The target is a DUF6465 family protein from Holdemanella porci, possibly just one domain of it.

Target sequence: MKLNWYLQKNGKEIEIKEVEKKVKEELKNEGYKTKDVQDVKIYFNADEGIAYYTALFTEMKSKSGKIVLF

Starting antibody Fv, numbered sequentially along each chain: VH: QVQLVQSGAEVKKPGSSVKVSCKTSGGTFNNYGINWVRQAPGQGPEWMGRVIPKYGNTNYAQKFQGRITITADKSTSTAYMELSSLTSEDTAIYYCARLDLYSSSFILDYWGQGTLVTVSS VL: QSVLTQPPSASGTPGQRVTISCSGSSSNIGLDDVNWYQHLPGTAPKLLMSSGTYRASGVPARFSGSKSGTSASLAISGLRSEDEADYYCASFDFSTFVWVFGGGTKLTVL

In silico complex, binder last:
């Protein structure tokens, strides 16, 4: 079974997997390696149209960021 | 040269409303969320909310929900914050500040000069 | 009411080094950078530092920042009379998704 998740607000939408892709690209562009990732949380605020994220890495390192949804 | 210029000081009566403007210059208006922060006498700064200019989407601090309205006018590169049902506890200096929406960082890099709002009978 | 804790005042004489502390939590300073602002009454707050090593354009090298765990520090070396101002720390909080601030530190140059 293949699941596709979407967030909709006021006739606008974004596919959740596109947000995941953008987060991965931001982490990669800032030099973080996939093998070092321990935890990534993505928090969607549909009313504002912004997703916020935190990423935890090995050796107690962390990164945060945001993605414009619409 | 990035600059945020706010409207002038206001004296208001309890129960009334105030609307503060924040005109921006330098940079692309739609790339920045306009945040509003106030500082009452003897208090630390307090975040009130922000507007995302493209569609006018907002995020309001729970404390102000129901009496705050933040808007953006893309044609004049100006944001507005309106606070209703004023009390003496709303006496403060009100600031606007911008946040780069497409940067990964959380920096309020440029601020307005502040607008003093005094609420007295 | 301030989520971040700063000393209310600090002082020094010209040429000295002064530090200003900022204490937060694992949901703000512990996850995100700290921003430092210099504020003179009647003017816009000015960004001094973002992250532990970024210094804003035009800010003298005698301003430096550091961060450890859930605390941060702003250091001013070679203190000058024009450094007399209010100093604020700020961070984004990932438990409430709002900006949080220190109460400010009034720096006096004697």
């Amino acid at each position: 079974m293949k699941l596709n998740w979407y967030l909709q607000k006021n006739g606008k939408e974004i596919e959740i997997k596109e947000v995941e892709k953008k987060v991965k690209e931001e982490l990669k562009n800032e030099g973080y390696k996939t093998k070092d990732v321990q935890d990534v949380k993505i928090y969607f605020n549909a009313d504002e149209g912004i997703a916020y994220y935190t990423a935890l890495f090995t050796e107690m390192k962390s990164k945060s960021g945001k993605i414009v949804l619409f | 040269q990035v600059q945020l210029v706010q409207s002038g000081a206001e004296v208001k009566k309890p129960g009334s409303s105030v609307k503060v403007s924040c005109k921006t210059s330098g940079g692309t208006f739609n790339n920045y969320g306009i945040n509003w922060v106030r500082q009452a006498p003897g208090q630390g700064p307090e975040w009130m909310g922000r507007v995302i200019p493209k569609y006018g989407n907002t995020n309001y601090a729970q404390k102000f929900q129901g009496r705050i309205t933040i808007t953006a006018d893309k044609s004049t590169s100006t944001a507005y914050m309106e606070l209703s049902s004023l009390t003496s506890e709303d006496t403060a200096i009100y600031y606007c500040a911008r946040l780069d929406l497409y940067s990964s960082s959380f920096i309020l890099d440029y601020w307005g000069q502040g607008t003093l709002v005094t609420v007295s009978s | 009411q301030s989520v971040l804790t700063q000393p209310p005042s600090a002082s020094g004489t010209p040429g000295q080094r002064v530090t200003i502390s900022c204490s937060g939590s694992s949901s703000n300073i512990g996850l995100d950078d700290v921003n430092w602002y210099q504020h003179l009454p009647g003017t816009a707050p000015k960004l001094l530092m973002s992250s532990g090593t970024y210094r804003a354009s035009g800010v003298p090298a005698r301003f430096s920042g550091s961060k450890s765990g859930t605390s941060a520090s702003l250091a001013i070396s070679g203190l000058r009379s024009e450094d007399e101002a209010d100093y604020y720390c700020a961070s984004f909080d990932f438990s409430t998704f709002v900006w949080v601030f220190g109460g400010g530190t009034k720096l006096t140059v004697l």

Nothing here was measured experimentally: the structures and the binding effects are all computational predictions.

The first variant combined VH Leu99→Tyr/VL Phe92→Gly and was expected to reduce affinity sharply. In CDR-H3, tyrosine rested against target Lys66 just as leucine had. In CDR-L3, glycine left nothing where the phenylalanine ring had met target Tyr52. Elsewhere, VH Leu101 gained packing, but VH Tyr55 lost its contacts. The missing ring was a plausible cause, though neither substitution was tested alone. The starting design remained the incumbent.

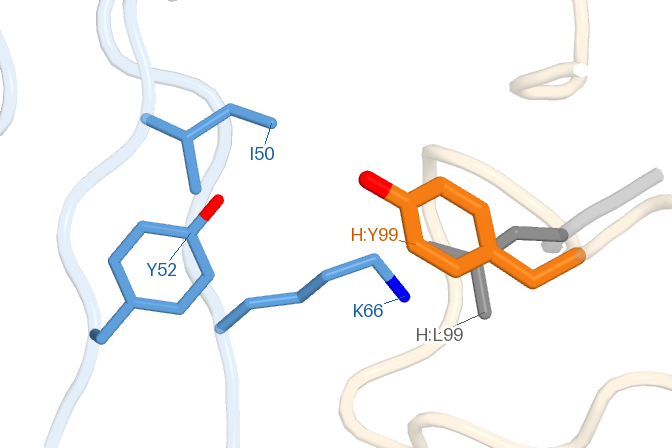
VH Leu99→Tyr near target Ile50, Tyr52 and Lys66, with the old side chain in gray, the new one in orange and target residues in blue. Only one of the repeated predictions is pictured each time, with dashes for its possible hydrogen bonds; the text counts only contacts that most of the models share.

VH Ser105→His/VL Gly30→Gln was expected to help. In CDR-H3, histidine kept serine's backbone hydrogen bond to target Lys66. In CDR-L1, glycine had only grazed target Ser62, whereas glutamine hydrogen-bonded to it through its own backbone. VH Ile52 also picked up packing on target Ile50. Since the new bond used the main chain, loop positioning may have mattered more than glutamine's amide. Both substitutions were carried forward.

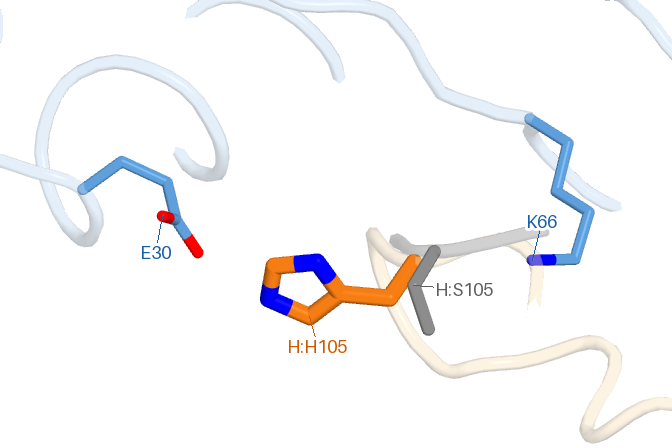
VH Ser105→His with target Glu30 and Lys66.

Two neighboring CDR-H3 substitutions, VH Tyr102→Phe/Ser103→Phe, were expected to hurt badly. Locally, little changed: residue 102 still leaned on target Val68, and the backbone of 103 still bonded to target Lys66. CDR-H2, however, lost contacts with target Lys12, Glu48 and Ile50 while gaining a bond to Asp47. Removing two hydroxyls and adding a bulky ring may have shifted the fit, and the pair was dropped.

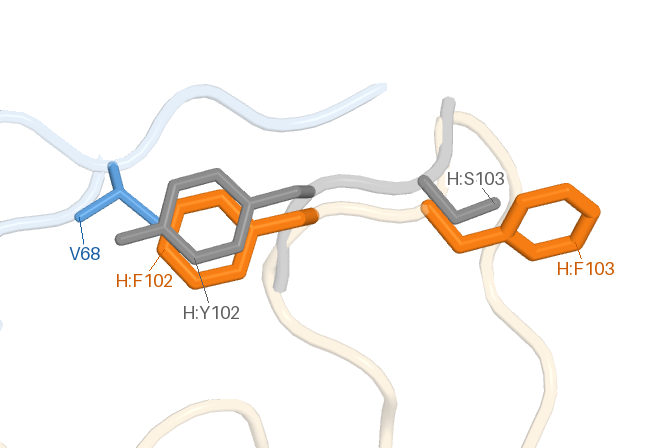
VH Tyr102→Phe/Ser103→Phe beside target Val68.

VL Val98→Ile was expected to leave affinity about the same. Neither side chain made a lasting contact with the target from this CDR-L3 position, so the extra carbon apparently had little to offer. Valine stayed.

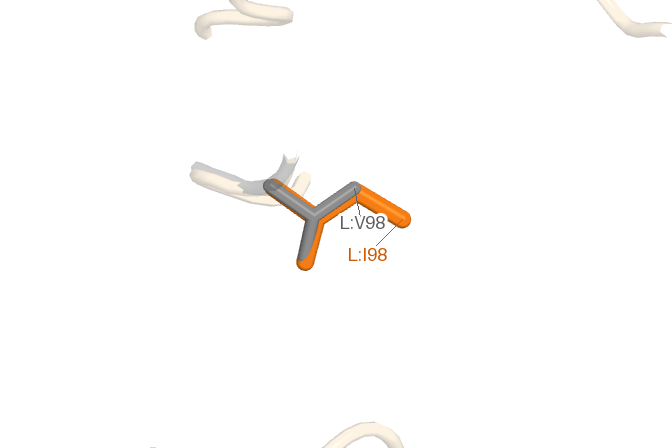
VL Val98→Ile, with no target residue close enough to draw.

For VL Phe94→Tyr, also in CDR-L3, a large drop in affinity was expected. Phenylalanine had lain against target Thr54 and Ser64, both on strands. Tyrosine kept those contacts, reached target Tyr52, and added hydrogen bonds to Ser64 and the Gly65 backbone. The contacts alone did not explain the loss. A hydroxyl must shed water to enter an interface, and here that cost may have outweighed the new bonds. The incumbent kept phenylalanine.

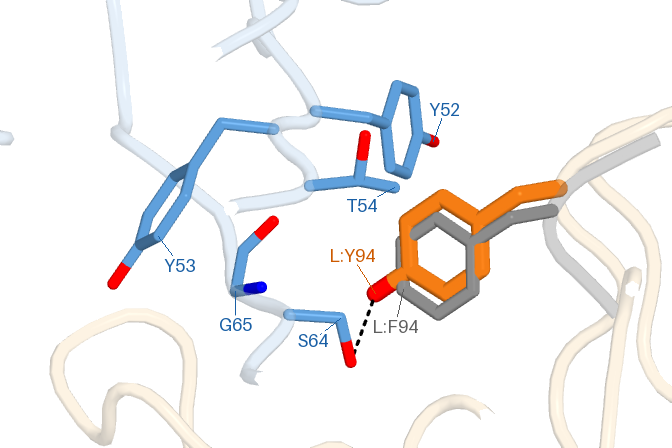
VL Phe94→Tyr among target Tyr52, Tyr53, Thr54, Ser64 and Gly65.

Next came VH Lys54→Ile/Asn59→His with VL Phe94→Tyr/Phe97→Tyr, together expected to hurt severely. In the incumbent's CDR-H2, Lys54 had brushed target Phe70 and Asn59 had hydrogen-bonded to target Glu48. VL Phe97 had sat against target Tyr43 and Tyr52, near the surface covered by VL Phe94. The variant could not be placed reliably on the target, so its contacts were unknown. It included a tyrosine already unfavorable on its own, leaving the other three substitutions hard to judge, and none was kept.

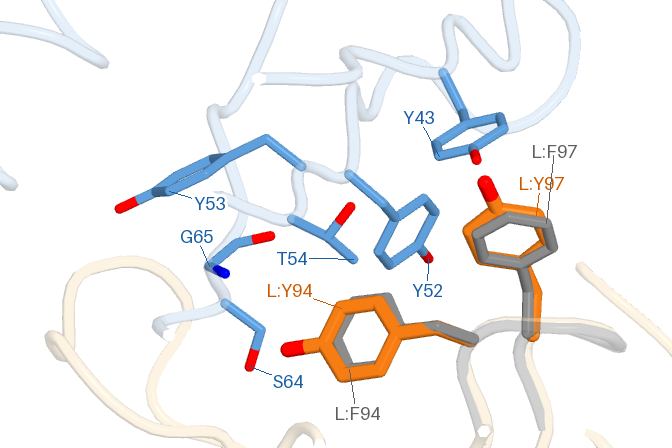
VL Phe94→Tyr/Phe97→Tyr overlaid on the incumbent's pose, with target Tyr43, Tyr52, Tyr53, Thr54, Ser64 and Gly65.

VH Ile52→Leu/Tyr55→Asn/Asn57→Thr with VL Asp32→Gly was expected to enhance affinity. In CDR-H2, Asn55 traded tyrosine's packing on target Lys12 and Phe70 for a hydrogen bond to the target Glu48 backbone. Thr57 bonded to the backbone of target Asp47, where asparagine had bonded to that of Glu48. Leu52 still touched target Glu48 but no longer Ile50, and VL Gly32 gave up aspartate's bond to target Ser64.

Small polar side chains may suit the backbone of this acidic target loop, although no single substitution could be credited. Despite several lost contacts, all four entered the incumbent.

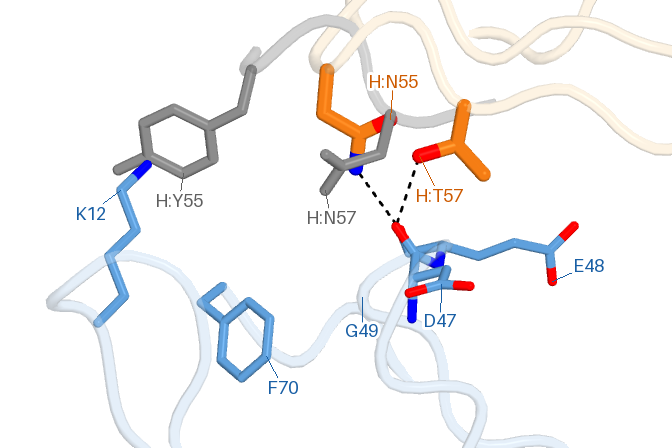
VH Asn57→Thr/Tyr55→Asn with target Lys12, Asp47, Glu48, Gly49 and Phe70.

The variant carrying VH Leu52→Lys/Lys54→Ile and VL Phe94→Ser/Phe97→Val was expected to reduce affinity drastically. No dependable model of its complex emerged. The substitutions replaced the leucine against target Glu48, the lysine that by now bonded to the target Phe70 backbone, and two CDR-L3 rings covering target Tyr43, Tyr52, Thr54 and Ser64. Serine and valine were probably too small to cover that surface, but the CDR-H2 changes could also have contributed. The incumbent stood.

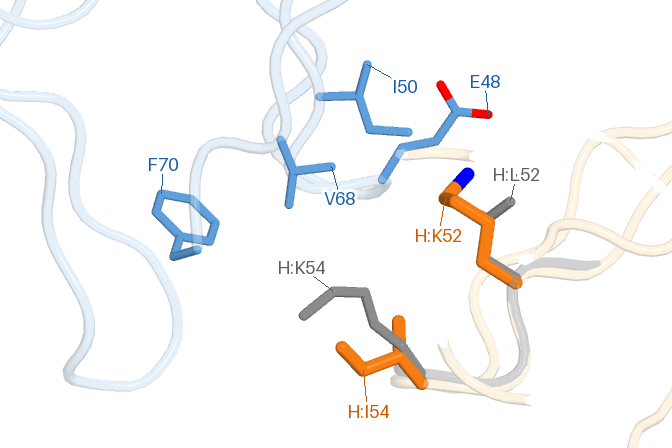
VH Leu52→Lys/Lys54→Ile overlaid on the incumbent's pose, with target Glu48, Ile50, Val68 and Phe70.

Two arginines, VH Tyr102→Arg/VL Leu31→Arg, were expected to hurt. VH Arg102 lost the contact that tyrosine had made with target Val68. In CDR-L1, Arg31 preserved leucine's packing on target Thr54 and Leu56, but lost the backbone bond to Ser64 and brought a positive charge close to target Lys41. Either the lost contacts or the repulsion could have been responsible, and neither arginine was retained.

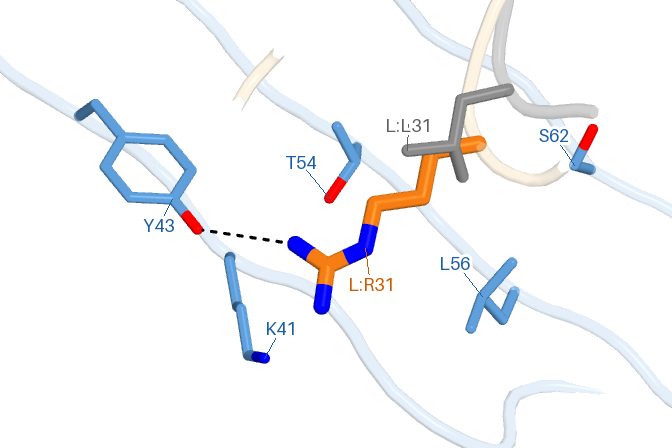
VL Leu31→Arg with target Lys41, Tyr43, Thr54, Leu56 and Ser62.

Affinity was expected to fall with VH Leu52→Ile/Thr57→Asn/Ile107→Ala plus VL Phe94→Ile. Back at VH 52, isoleucine only skimmed target Glu48, while Asn57 reproduced threonine's contacts. Residue 107 in CDR-H3 had no stable target contact in either form. VL Ile94 met target Tyr43, Tyr52 and Thr54 but left Ser64. Looser packing at VH 52 or the missing ring at VL 94 might have accounted for the result. The set was discarded.

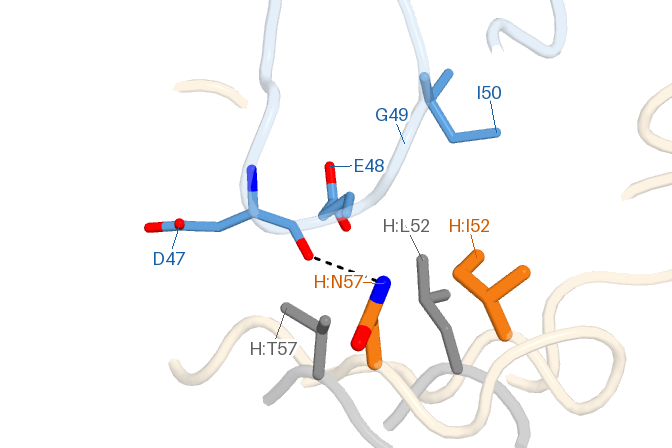
VH Thr57→Asn/Leu52→Ile near target Asp47, Glu48, Gly49 and Ile50.

VH Leu52→Gly/Tyr102→Thr shrank two side chains and was expected to reduce affinity. Glycine lost touch with target Glu48, and threonine with target Val68. VH Lys54, Asn55 and Thr57 all lost their hydrogen bonds to the target backbone as well, which suggested that Leu52 might help hold CDR-H2 in place, though the second substitution clouded that reading. Leucine and tyrosine stayed.

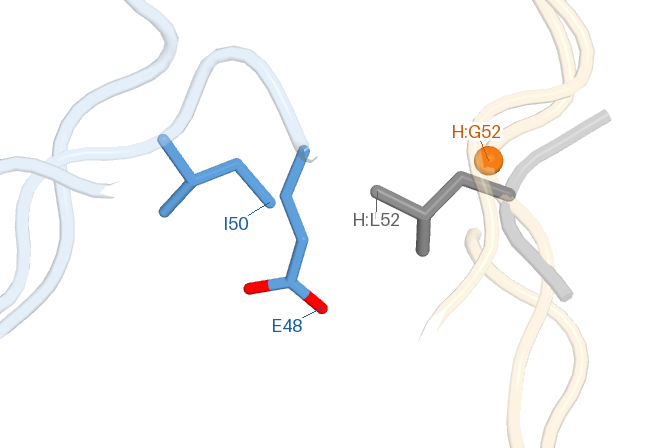
VH Leu52→Gly beside target Glu48 and Ile50.

Pairing VH Asn55→Leu with VL Phe94→Tyr was expected to hurt. Leu55 exchanged asparagine's bond to the target Glu48 backbone for packing on target Gly49 and Phe70, and VH Lys54 lost its bond to Phe70. VL Tyr94 again hydrogen-bonded to target Ser64, with no overall benefit. Given that tyrosine's earlier showing, leucine could not be blamed with any certainty. The incumbent was unchanged.

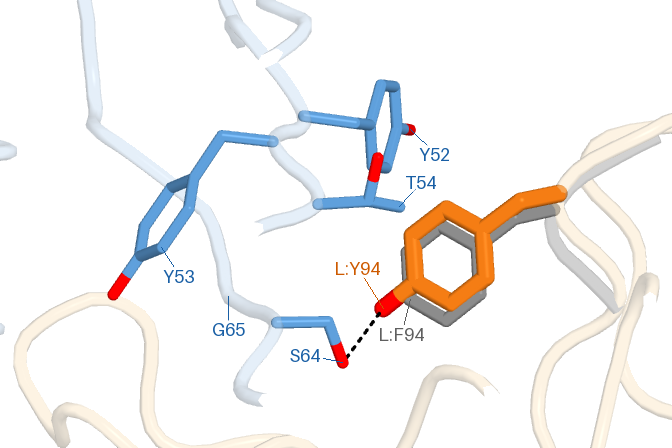
VL Phe94→Tyr with target Tyr52, Tyr53, Thr54, Ser64 and Gly65.

In CDR-H3, VH Leu101→Phe/Ser104→Thr was expected to lower affinity. Phenylalanine pressed against target Ile50 and Lys66, which leucine had only brushed. Threonine kept serine's hydrogen bond to Glu30 on the target helix and added a backbone bond to target Lys63. The only bond lost ran from VH Asn59 to target Glu48, so the contacts offered little explanation for the decline. The pair was set aside.

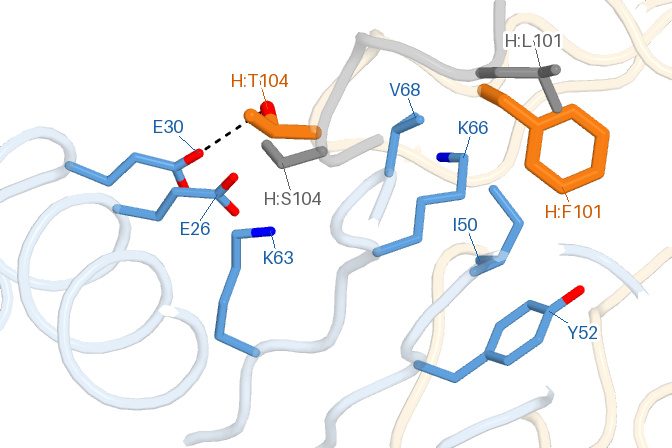
VH Ser104→Thr/Leu101→Phe with target Glu26, Glu30, Ile50, Tyr52, Lys63, Lys66 and Val68.

From VH His105→Tyr, essentially no change in affinity was expected. Both residues hydrogen-bonded to target Glu30 and, through their backbone, to target Lys66. Either polar ring can donate a hydrogen bond to a carboxylate, which may have made them interchangeable here. Histidine remained.

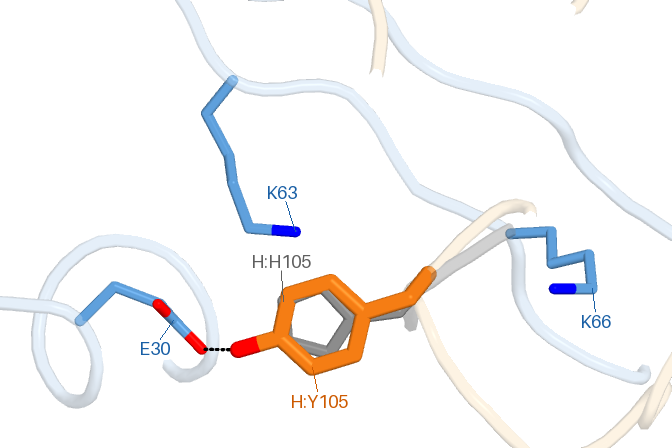
VH His105→Tyr near target Glu30, Lys63 and Lys66.

On its own, VH Ile107→Ala was expected to enhance affinity. Neither residue held a contact with the target, yet VH Leu52 and Leu101 gained packing on target Ile50, and VH Ser104 on target Glu26, while VL Leu31 lost its backbone bond to target Ser64. The smaller side chain may have let CDR-H3 settle more closely. Its companions in the earlier four-substitution variant had probably masked the benefit, and this time alanine was kept.

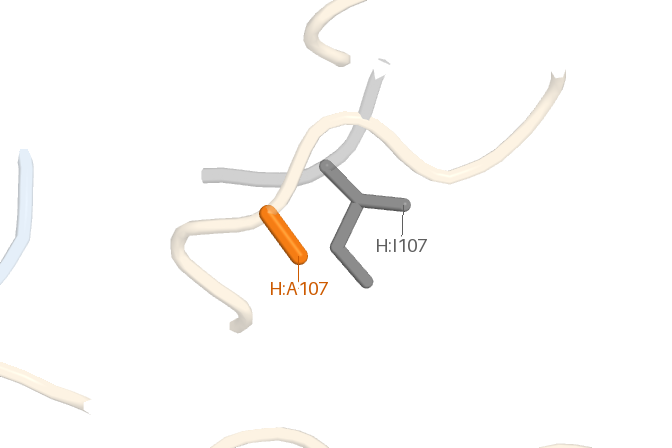
VH Ile107→Ala, with no target residue near enough to show.

That variant was the best overall, with a confidently modelled interface and a predicted affinity far above that of the start. It carried VH Ile52→Leu/Tyr55→Asn/Asn57→Thr/Ser105→His/Ile107→Ala and VL Gly30→Gln/Asp32→Gly.

Final sequence: VH: QVQLVQSGAEVKKPGSSVKVSCKTSGGTFNNYGINWVRQAPGQGPEWMGRVLPKNGTTNYAQKFQGRITITADKSTSTAYMELSSLTSEDTAIYYCARLDLYSSHFALDYWGQGTLVTVSS VL: QSVLTQPPSASGTPGQRVTISCSGSSSNIQLGDVNWYQHLPGTAPKLLMSSGTYRASGVPARFSGSKSGTSASLAISGLRSEDEADYYCASFDFSTFVWVFGGGTKLTVL

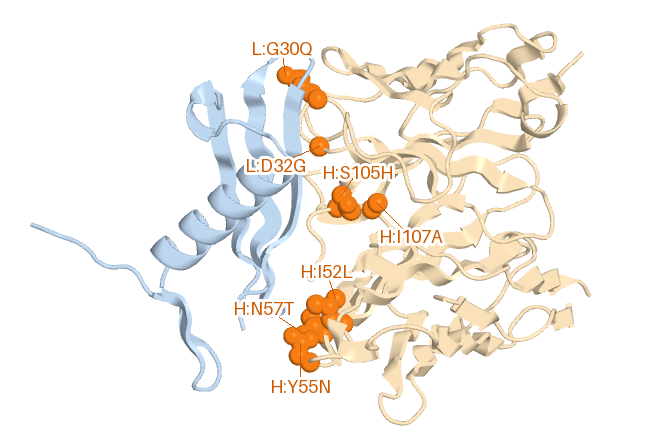
The whole final complex, with the target in pale blue, the binder in pale orange and side chains that differ from the start as orange spheres.

The predictions favored a binder that covered the target's strands with aromatic rings: phenylalanine at VL 92, 94 and 97 and VH 106, over the surface around target Tyr43, Tyr52, Thr54 and Ser64. They favored CDR-H3 backbone bonds to target Lys66, with VH Tyr102 on target Val68, serine at VH 104 toward target Glu30, histidine or tyrosine at VH 105, and a small alanine at VH 107.

At the target's Asp47–Glu48 loop, the preferred arrangement was a salt bridge from VH Arg50, leucine packing at VH 52, and small hydrogen-bonding residues at VH 55, 57 and 59. In the best model, CDR-L1 added backbone bonds to target Ser62 and a salt bridge from VL Asp33 to target Lys63, while VL framework residues 67–69 reached target Glu59 and Ser62.

The clearest thing the predictions disfavored was tyrosine at VL 94, despite its extra hydrogen bonding. On evidence from combined substitutions only, they also argued against shrinking the CDR-L3 rings or VH Leu52, replacing VH Tyr102, enlarging VH 101, 103 or 104, and placing a positive charge near target Lys41.